# Side-chain chemistry at a nanobody interface with a GIY-YIG domain protein

A surface that mixes hydrocarbon, charge and exposed backbone poses a difficult chemical problem: a binder must cover the nonpolar groups while compensating the polar ones for the water they lose. The target here, a bacterial GIY-YIG domain-containing protein, presents such a site, with leucines and aromatic rings among lysines and asparagines. The binder is a 125-residue nanobody. All structures and effects on binding are computational estimates, and none has been tested experimentally.

Target sequence: MFYYTYILLSLKNNSFYIGFTSDLRKRVKQHNSGKSLATKPFRPYKLIFYEAFLNRIDAKKREVYLKSGYGKKTINKLLSKYFCS

Starting nanobody: QVQLQESGGGLVQAGGSLRLSCTTSGFTSSIIVMSWFRQAPGEEREFVGAIDNRSGETYYADSVKGRFTISRDNAKNTFYLQMNSLKTEDTAVYYCAAFAREGGSDDVLTLSRYWGQGTQVTVSS

Predicted starting complex, target first:
């Protein structure tokens, strides 16, 4: 069973949302259907990146890192071609 | 210099159709997302819809879903908003907005949103 750290791009204000889940497709659908207070105002979202981990704690640590100031620099590098091409 | 220019606005009867264009110039890399917004007098700017320029997937606000269609013509650097079955509540200034990499450098460090000047759409009953 995998655990996912994921990045959503708001198509409304172009902000990133970073999250953690065991069921990625269900969670993205929940965000876009307005079931999360944090993401409801800035719908719709597009899933632009995810990582999968066998260990739940590894996925959670990655979420915490990506939310940090250094994490924002990492996101730009991870998706450099998506943002450029 | 990055520019977005909306055109195609005007006066139209309720139930009618109108196509807006957003012509882009000066982008050094491809636009990631092109979005349409609208703003009626005294109201907040409202999201209308968007196209992911990588995949061509389109997304719409519930208020316009089924009536509005976003498309693009890459050869003309132009994005379109086709508005059908127009209602008086669709009256607003319509803006296109591009989400893209800033500047002329090959380095990917800054992402920005660029706005057009807007075009007036007026739907009469």
């Amino acid at each position: 069973m995998f655990y996912y750290t994921y990045i959503l791009l708001s198509l409304k204000n172009n902000s990133f949302y970073i999250g953690f889940t065991s069921d990625l497709r269900k969670r993205v659908k929940q965000h876009n259907s307005g079931k999360s207070l944090a993401t409801k105002p800035f719908r719709p979202y597009k899933l632009i990146f995810y990582e999968a981990f066998l260990n739940r704690i590894d996925a959670k640590k990655r979420e915490v890192y990506l939310k940090s100031g250094y994490g924002k620099k990492t996101i730009n590098k991870l998706l450099s071609k998506y943002f450029c091409s | 210099q990055v520019q977005l220019q909306e055109s195609g606005g005007g006066l139209v009867q309720a139930g009618g159709s109108l196509r807006l264009s957003c012509t882009t110039s000066g982008f050094t890399s491809s636009i990631i997302v092109m979005s349409w917004f609208r703003q009626a007098p005294g109201e907040e700017r409202e999201f209308v819809g968007a196209i992911d320029n990588r995949s061509g997937e389109t997304y719409y606000a519930d208020s316009v879903k089924g009536r509005f269609t976003i498309s693009r013509d890459n050869a003309k650097n132009t994005f379109y908003l086709q508005m059908n079955s127009l209602k008086t509540e669709d009256t607003a200034v319509y803006y296109c907005a591009a989400f893209a990499r800033e500047g002329g450098s090959d380095d990917v460090l800054t992402l920005s949103r660029y706005w057009g000047q807007g075009t007036q759409v007026t739907v009469s009953s």

Residues are numbered sequentially along each chain, without an antibody numbering scheme. Mutations are always in the binder, whose binding loops are CDR1, CDR2 and CDR3. Each candidate derives from, and is compared with, the best design so far, called the incumbent.

## V108N

Val108 in CDR3 only grazes target Asn76. When introduced into this binder, V108N is predicted to improve binding, and the candidate becomes the incumbent. Asn108 makes no persistent contact, but neighboring Leu109 now rests against target Ser80 and Phe83, suggesting an indirect benefit through the seating of the loop.

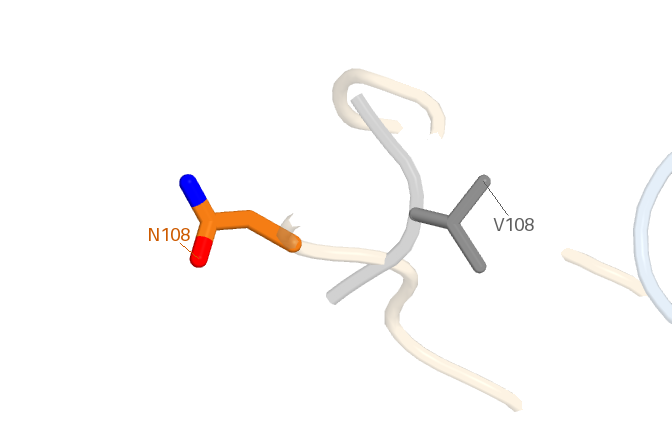
V108N, with the old binder laid onto the new pose, the old side chain gray and the new orange; target residues, blue elsewhere, are too distant to appear. Throughout, dashed lines are the polar contacts of just the one model drawn; only those that persist from model to model count as bonds in the text.

## S30I, R54W and L109Y

Binder Ser30 brushes the target's C-terminus, Arg54 hydrogen-bonds to the backbone of target Tyr82, Phe83 and Ser85, and Leu109 meets target Ser80, Phe83 and Cys84. The binder bearing S30I, R54W and L109Y is expected to stick about as well as the incumbent, which stays.

Trp54 keeps only the hydrogen bond to Tyr82, while Ile30 contacts target Ser85 and Tyr109 bonds to the backbone of target Asn76. Gains and losses may cancel.

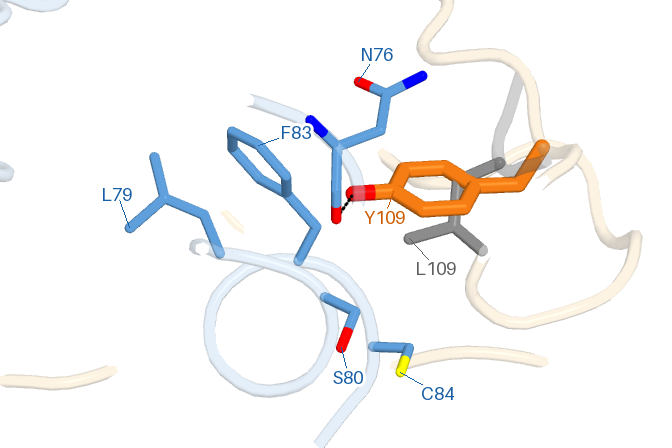
L109Y beside target Asn76, Ser80, Phe83 and Cys84.

## I32R and Y59L

Ile32 in CDR1 lies against target Tyr82 and Phe83, and Tyr59 in CDR2 against target Leu11 and Lys46. Variant I32R/Y59L is predicted to be strongly affinity-lowering and is discarded. No reliable bound structure emerges. A charge in place of nonpolar packing could be costly, as could losing the tyrosine ring.

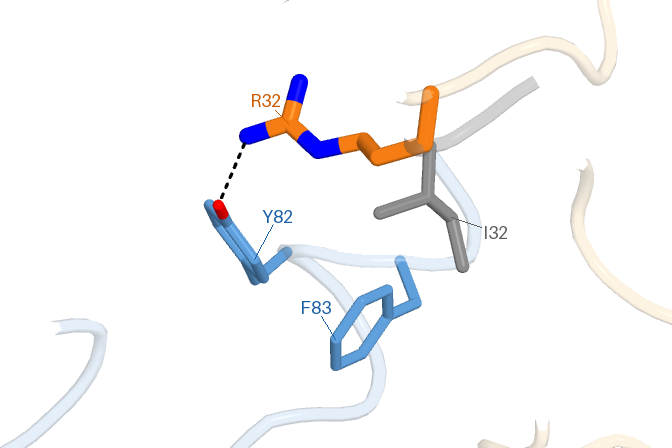
I32R beside target Tyr82 and Phe83.

## V33I and L109I

Val33 in CDR1 touches target Leu11, while Leu109 in CDR3 covers target Ser80, Phe83 and Cys84. Under V33I and L109I, modeled binding is better, and both are carried forward.

Ile33 additionally reaches target Leu9 and Ile109 adds target Asn76, although binder Ser29 loosens from target Cys84. Modest changes in size and branching appear to extend the packing, but neither mutation can be credited alone.

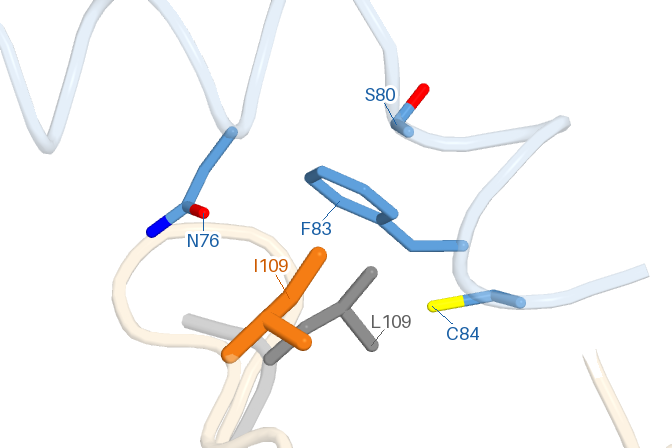
L109I among target Asn76, Ser80, Phe83 and Cys84.

## S30K, I32W and E57W

Binder Ser30 hydrogen-bonds to the backbone of target Ser85, Ile32 contacts target Tyr82 and Phe83, and Glu57 forms a salt bridge with target Lys46. Introduced together, S30K, I32W and E57W severely impair predicted binding and are dropped. The complex cannot be modeled with confidence. Tryptophan may crowd position 32, while the other mutations put polar contacts at risk.

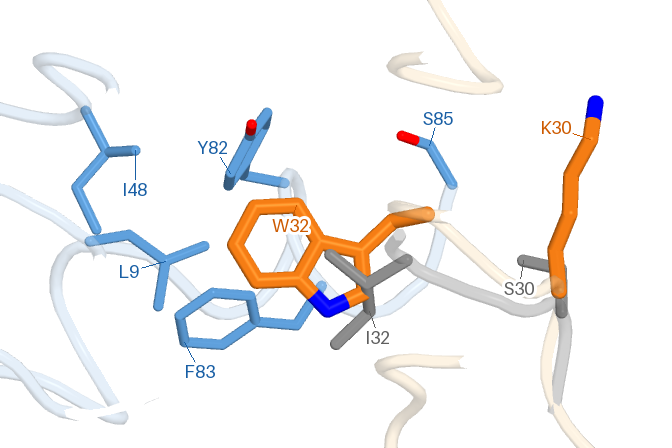
I32W and S30K near target Leu9, Tyr82, Phe83 and Ser85.

## F99A

Phe99 in CDR3 spans target Leu9 and Asn14. The binder bearing F99A is expected to stick less well than the incumbent, so phenylalanine stays.

Ala99 keeps Asn14 but loses Leu9. Contacts also shift elsewhere: binder Arg101 and Ile109 leave target Cys84, and Arg101 bonds to target Asn76. The new interactions apparently cannot replace the ring's hydrophobic reach.

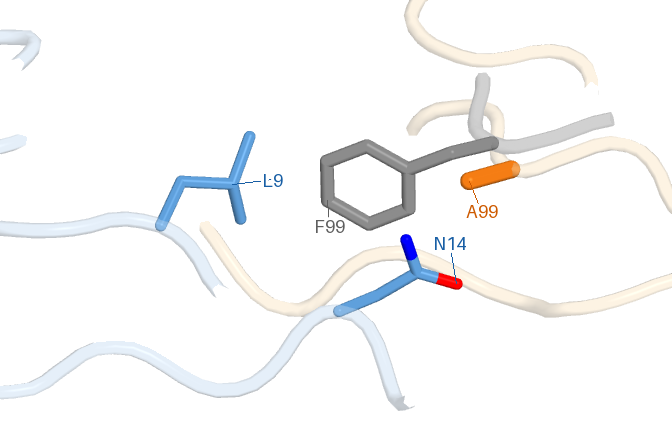
F99A beside target Leu9 and Asn14.

## D52L, F99L and G104D

Asp52 in CDR2 pairs with the charge of target Lys46 and hydrogen-bonds to target Tyr82. In CDR3, Phe99 contacts target Leu9 and Asn14, while Gly104 has no lasting partner. Variant D52L/F99L/G104D is computed to be strongly affinity-lowering and is rejected.

No dependable pose results. Leucine cannot make either polar interaction of Asp52, though the lost ring or a less flexible CDR3 may also matter.

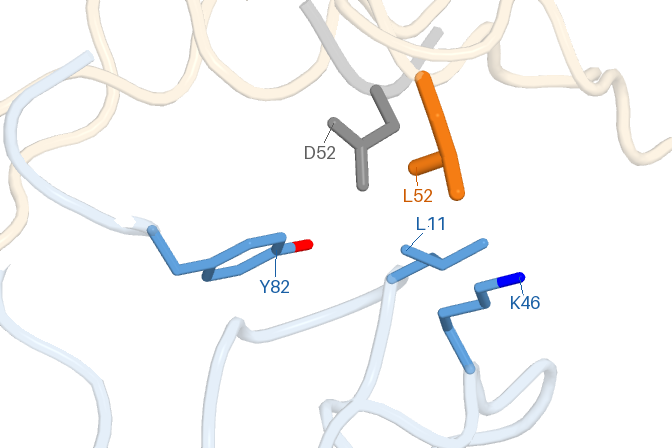
D52L near target Leu11, Lys46 and Tyr82.

## S29W, S35V and S55D

Ser29 and Ser35 in CDR1 and Ser55 in CDR2 make only glancing contact with target Cys84, Leu11 and Lys46, respectively. Under S29W, S35V and S55D, predicted binding is better, and this candidate becomes the incumbent.

Trp29 lies against Cys84, Asp55 forms a salt bridge with Lys46, and Val35 remains marginal. Binder Asp52 also settles against target Tyr82. Added surface and complementary charge plausibly help, although their shares are unresolved.

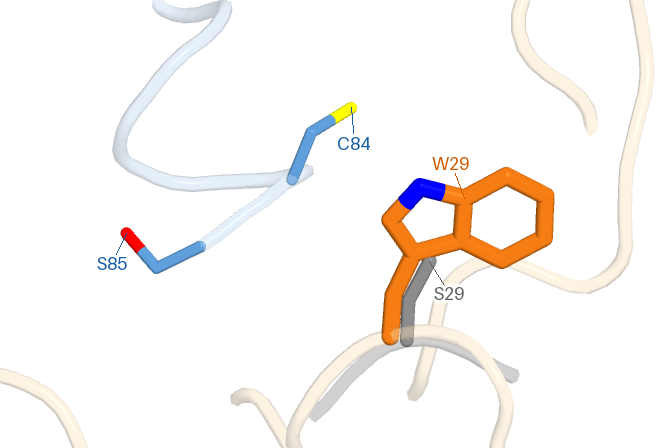
S29W beside target Cys84 and Ser85.

## S30Q and F99Y

Binder Ser30 bonds to the backbone of target Ser85 through both backbone and side chain, and Phe99 rests on target Leu9 and Asn14. When introduced, S30Q and F99Y greatly impair modeled binding, and neither is kept.

Gln30 scarcely reaches Ser85. Tyr99 bonds to the backbone of target Leu11 and Lys12 but loses Leu9, and binder Leu111 parts from target Phe16. The new hydrogen bonds seem a poor exchange, though either mutation could be responsible.

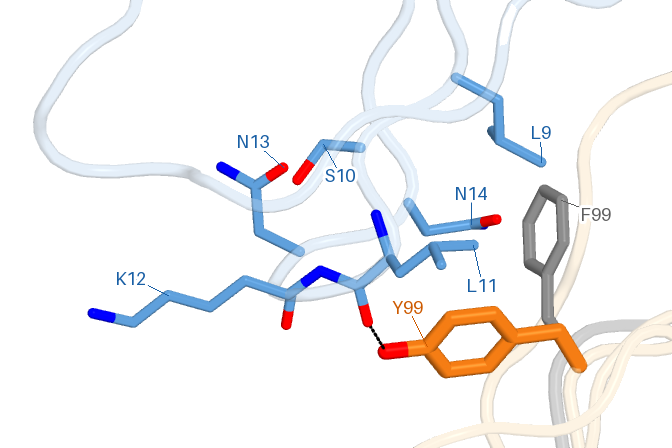
F99Y alongside target Leu9 through Asn14.

## F99E

Here an acid replaces the binder ring that contacts target Leu9 and Asn14. The binder bearing F99E is predicted to stick far worse than the incumbent and is set aside. It has no well-defined pose. Since alanine costs less, the likely extra penalty is that of stripping water from a carboxylate beside Leu9.

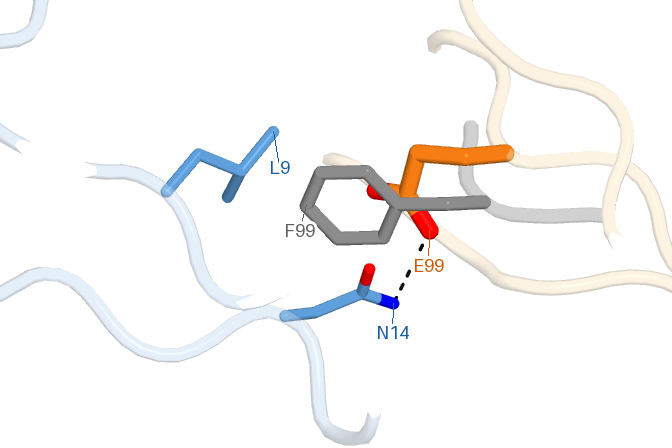
F99E beside target Leu9 and Asn14.

## R101I and I109A

In CDR3, Arg101 touches target Cys84, and Ile109 touches target Asn76, Phe83 and Cys84. Variant R101I/I109A is predicted to be strongly affinity-lowering and is not retained. Its placement is uncertain. Alanine probably leaves a gap against the target helix, but the effect of replacing arginine cannot be separated.

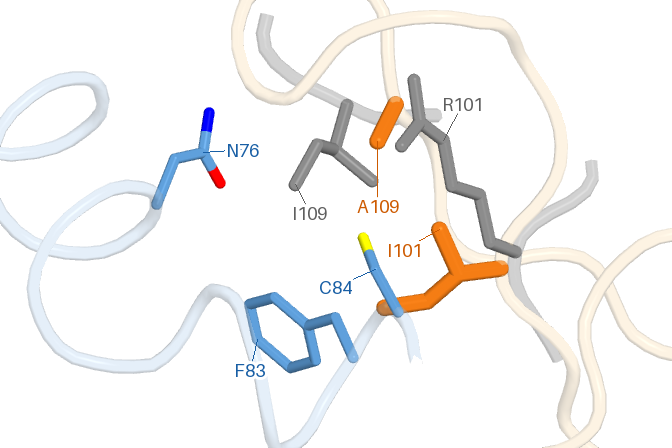
R101I and I109A laid onto the incumbent's pose, near target Asn76, Phe83 and Cys84.

## D107E

Asp107 in CDR3 skims target Lys73, Asn76 and Lys77. Under D107E, computed binding is essentially unaffected, and the incumbent stands. Glu107 hydrogen-bonds to Asn76 through its own backbone. The extra methylene seems to matter little at this peripheral position.

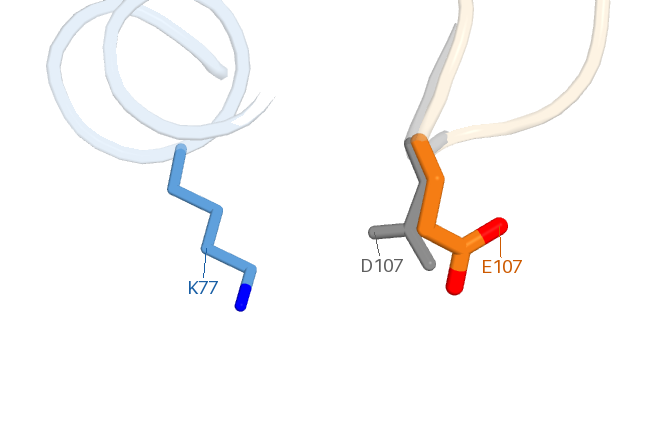
D107E beside target Lys77.

## F99Y, N108T and I109L

Within CDR3, Phe99 meets target Leu9 and Asn14, Asn108 grazes target Asn76, and Ile109 covers target Asn76, Phe83 and Cys84. Introducing F99Y, N108T and I109L is predicted to impair binding severely, and the candidate is dropped.

No trustworthy complex is available to explain this. Both candidates containing Tyr99 fare very poorly, which casts suspicion on its hydroxyl without isolating it.

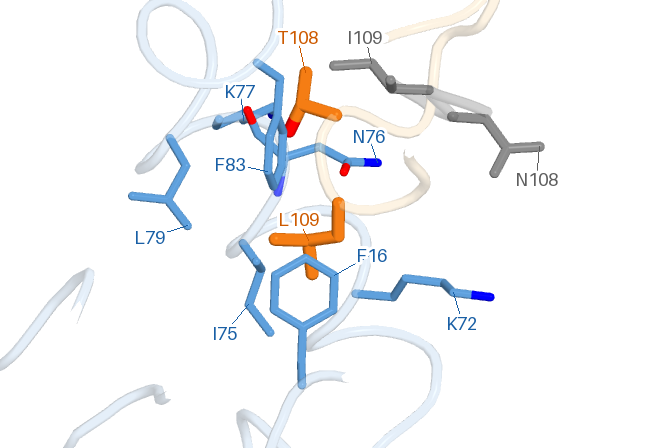
I109L and N108T laid onto the incumbent's pose, near target residues including Phe16, Asn76 and Phe83.

## S30V, L111V and R113F

Binder Ser30 bonds to target Ser85. In CDR3, Leu111 contacts target Phe16 and Phe83, while Arg113 bonds to the backbone of target Lys12 and touches Asn13. The binder bearing S30V, L111V and R113F is expected to stick far worse than the incumbent and is rejected.

Its bound geometry is unresolved. Removing side-chain hydrogen-bond donors and shortening the leucine could each contribute.

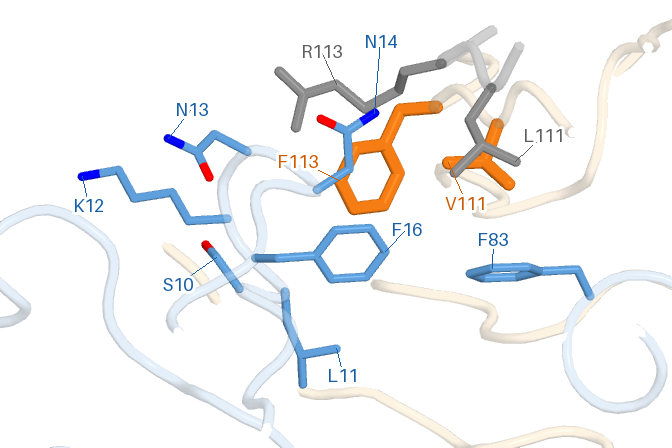
R113F and L111V near target Lys12, Asn13, Phe16 and Phe83.

## S30L and F99T

Binder Ser30 again starts with hydrogen bonds to target Ser85, and Phe99 with contacts to target Leu9 and Asn14. Variant S30L/F99T is modeled as affinity-lowering, leaving the incumbent in place.

Leu30 touches Ser85 without those bonds. Thr99 hydrogen-bonds to Asn14, but both it and binder Ile33 lose Leu9. As with F99A, uncovering this leucine may outweigh new polar contacts, although S30L may share the cost.

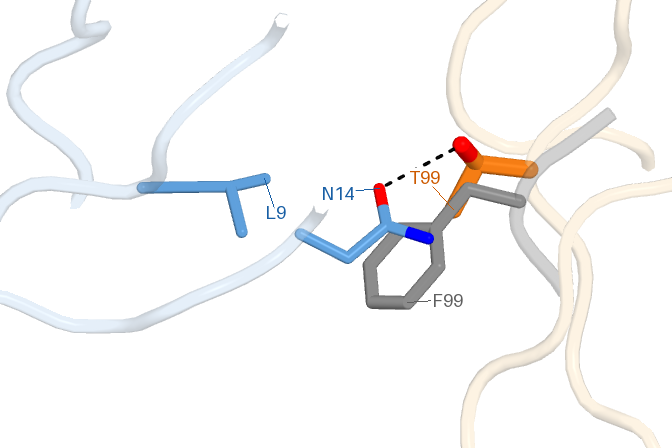
F99T beside target Leu9 and Asn14.

## D55Q and D107E

Binder Asp55 forms a salt bridge with target Lys46, while Asp107 lies loosely near target Lys73, Asn76 and Lys77. Under D55Q and D107E, predicted binding is worse, and the pair is discarded.

Gln55 makes a hydrogen bond to Lys46, and the Glu107 backbone again bonds to Asn76. Because D107E alone is about neutral, the lost charge at position 55 is the probable cause.

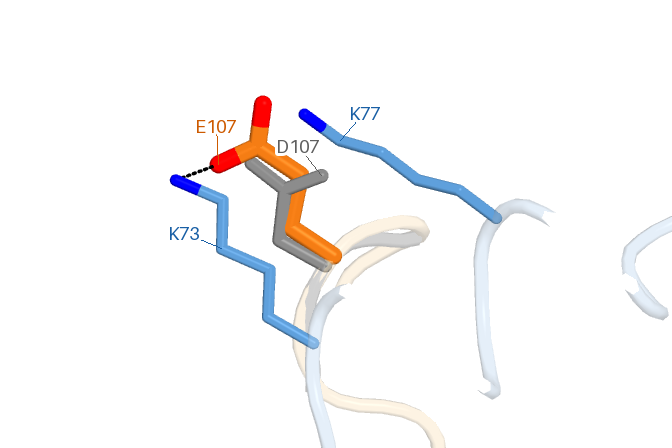
D107E near target Lys73 and Lys77.

## E57Q

In the present incumbent, Glu57 of CDR2 only brushes target Lys46. When introduced, E57Q has no appreciable effect on predicted binding and is not adopted. Gln57 hydrogen-bonds to that lysine. With binder Asp52 and Asp55 already paired to it, a further negative charge appears dispensable.

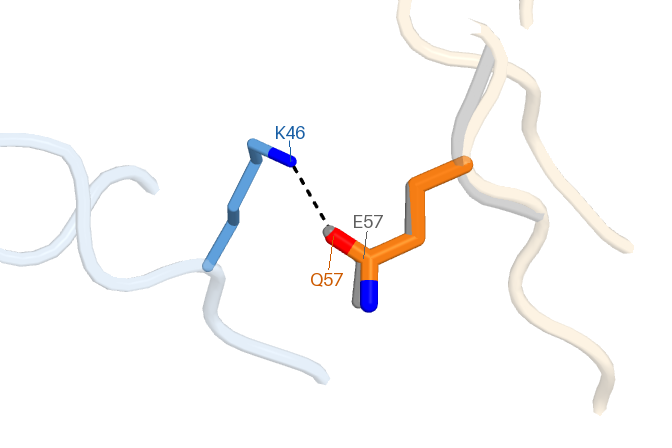
E57Q beside target Lys46.

## A50I and R54S

In CDR2, Ala50 sits against target Leu11, while Arg54 bonds to the backbone of target Tyr82 and Phe83 and lies along Tyr82 and Ser85. The binder bearing A50I and R54S is expected to stick far worse than the incumbent, which remains.

Modeling yields no convincing arrangement. Isoleucine may be too bulky beside Leu11, serine too short to reach Tyr82, or both.

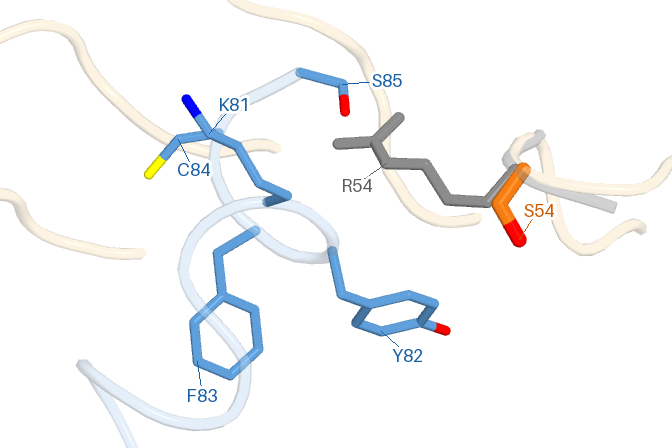
R54S laid onto the incumbent's pose, alongside target Lys81 through Ser85.

## R54Y and D107L

Binder Arg54 engages the backbone of target Tyr82 and Phe83, whereas Asp107 hardly meets the target helix. Variant R54Y/D107L is predicted to be affinity-preserving and does not displace the incumbent.

Tyr54 lacks the backbone bonds but stays against Tyr82. Leu107 contacts target Lys77, and binder Ser30 gains packing with target Ser85. As in the candidate containing Trp54, a large ring seems tolerable, possibly with compensation from elsewhere.

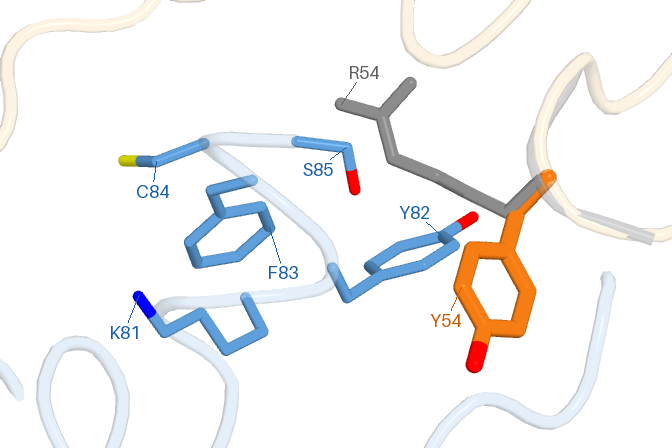
R54Y alongside target Lys81 through Ser85.

## The resulting design and the target's preferences

The best design carries S29W, V33I, S35V, S55D, V108N and L109I. Its predicted binding is far better than that of the starting nanobody, and its interface is modeled with moderate confidence.

Final nanobody: QVQLQESGGGLVQAGGSLRLSCTTSGFTWSIIIMVWFRQAPGEEREFVGAIDNRDGETYYADSVKGRFTISRDNAKNTFYLQMNSLKTEDTAVYYCAAFAREGGSDDNITLSRYWGQGTQVTVSS

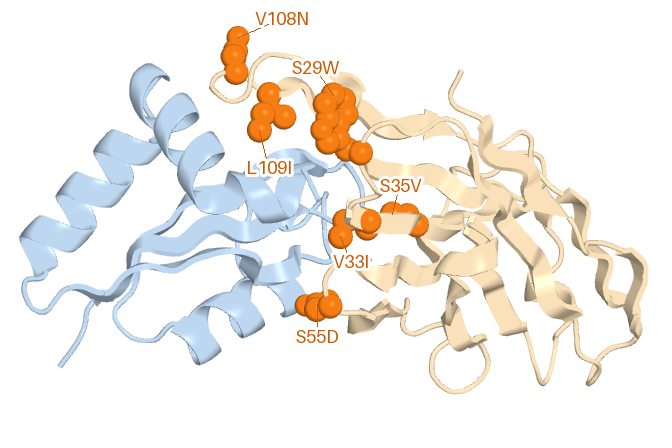
The final complex, with the target pale blue, the binder pale orange and side chains that differ from the start as orange spheres.

The predictions favor closely fitted nonpolar side chains over two target patches. Binder Ile33, Phe47, Ala50, Tyr59 and Phe99 cover target Leu9 and Leu11, while binder Trp29, Ile32, Ile109 and Leu111 gather around target Tyr82, Phe83 and Cys84. The evidence is clearest for phenylalanine at position 99, since every candidate replacing it loses predicted affinity.

Among polar contacts, the models favor aspartates at binder positions 52 and 55 facing target Lys46, with more direct support for 55. They also favor keeping binder Ser30 and Arg113 against the target backbone, and a large side chain at 54 against target Tyr82, although these preferences rest on combined mutations. Binder positions 57 and 107 appear more permissive, and position 108 suits asparagine better than valine.

The predictions argue against a small, hydroxyl-bearing or acidic residue at binder position 99 and against neutralizing position 55. More tentatively, they discourage added bulk at 32 or 50 and shorter side chains at 54, 109 or 111.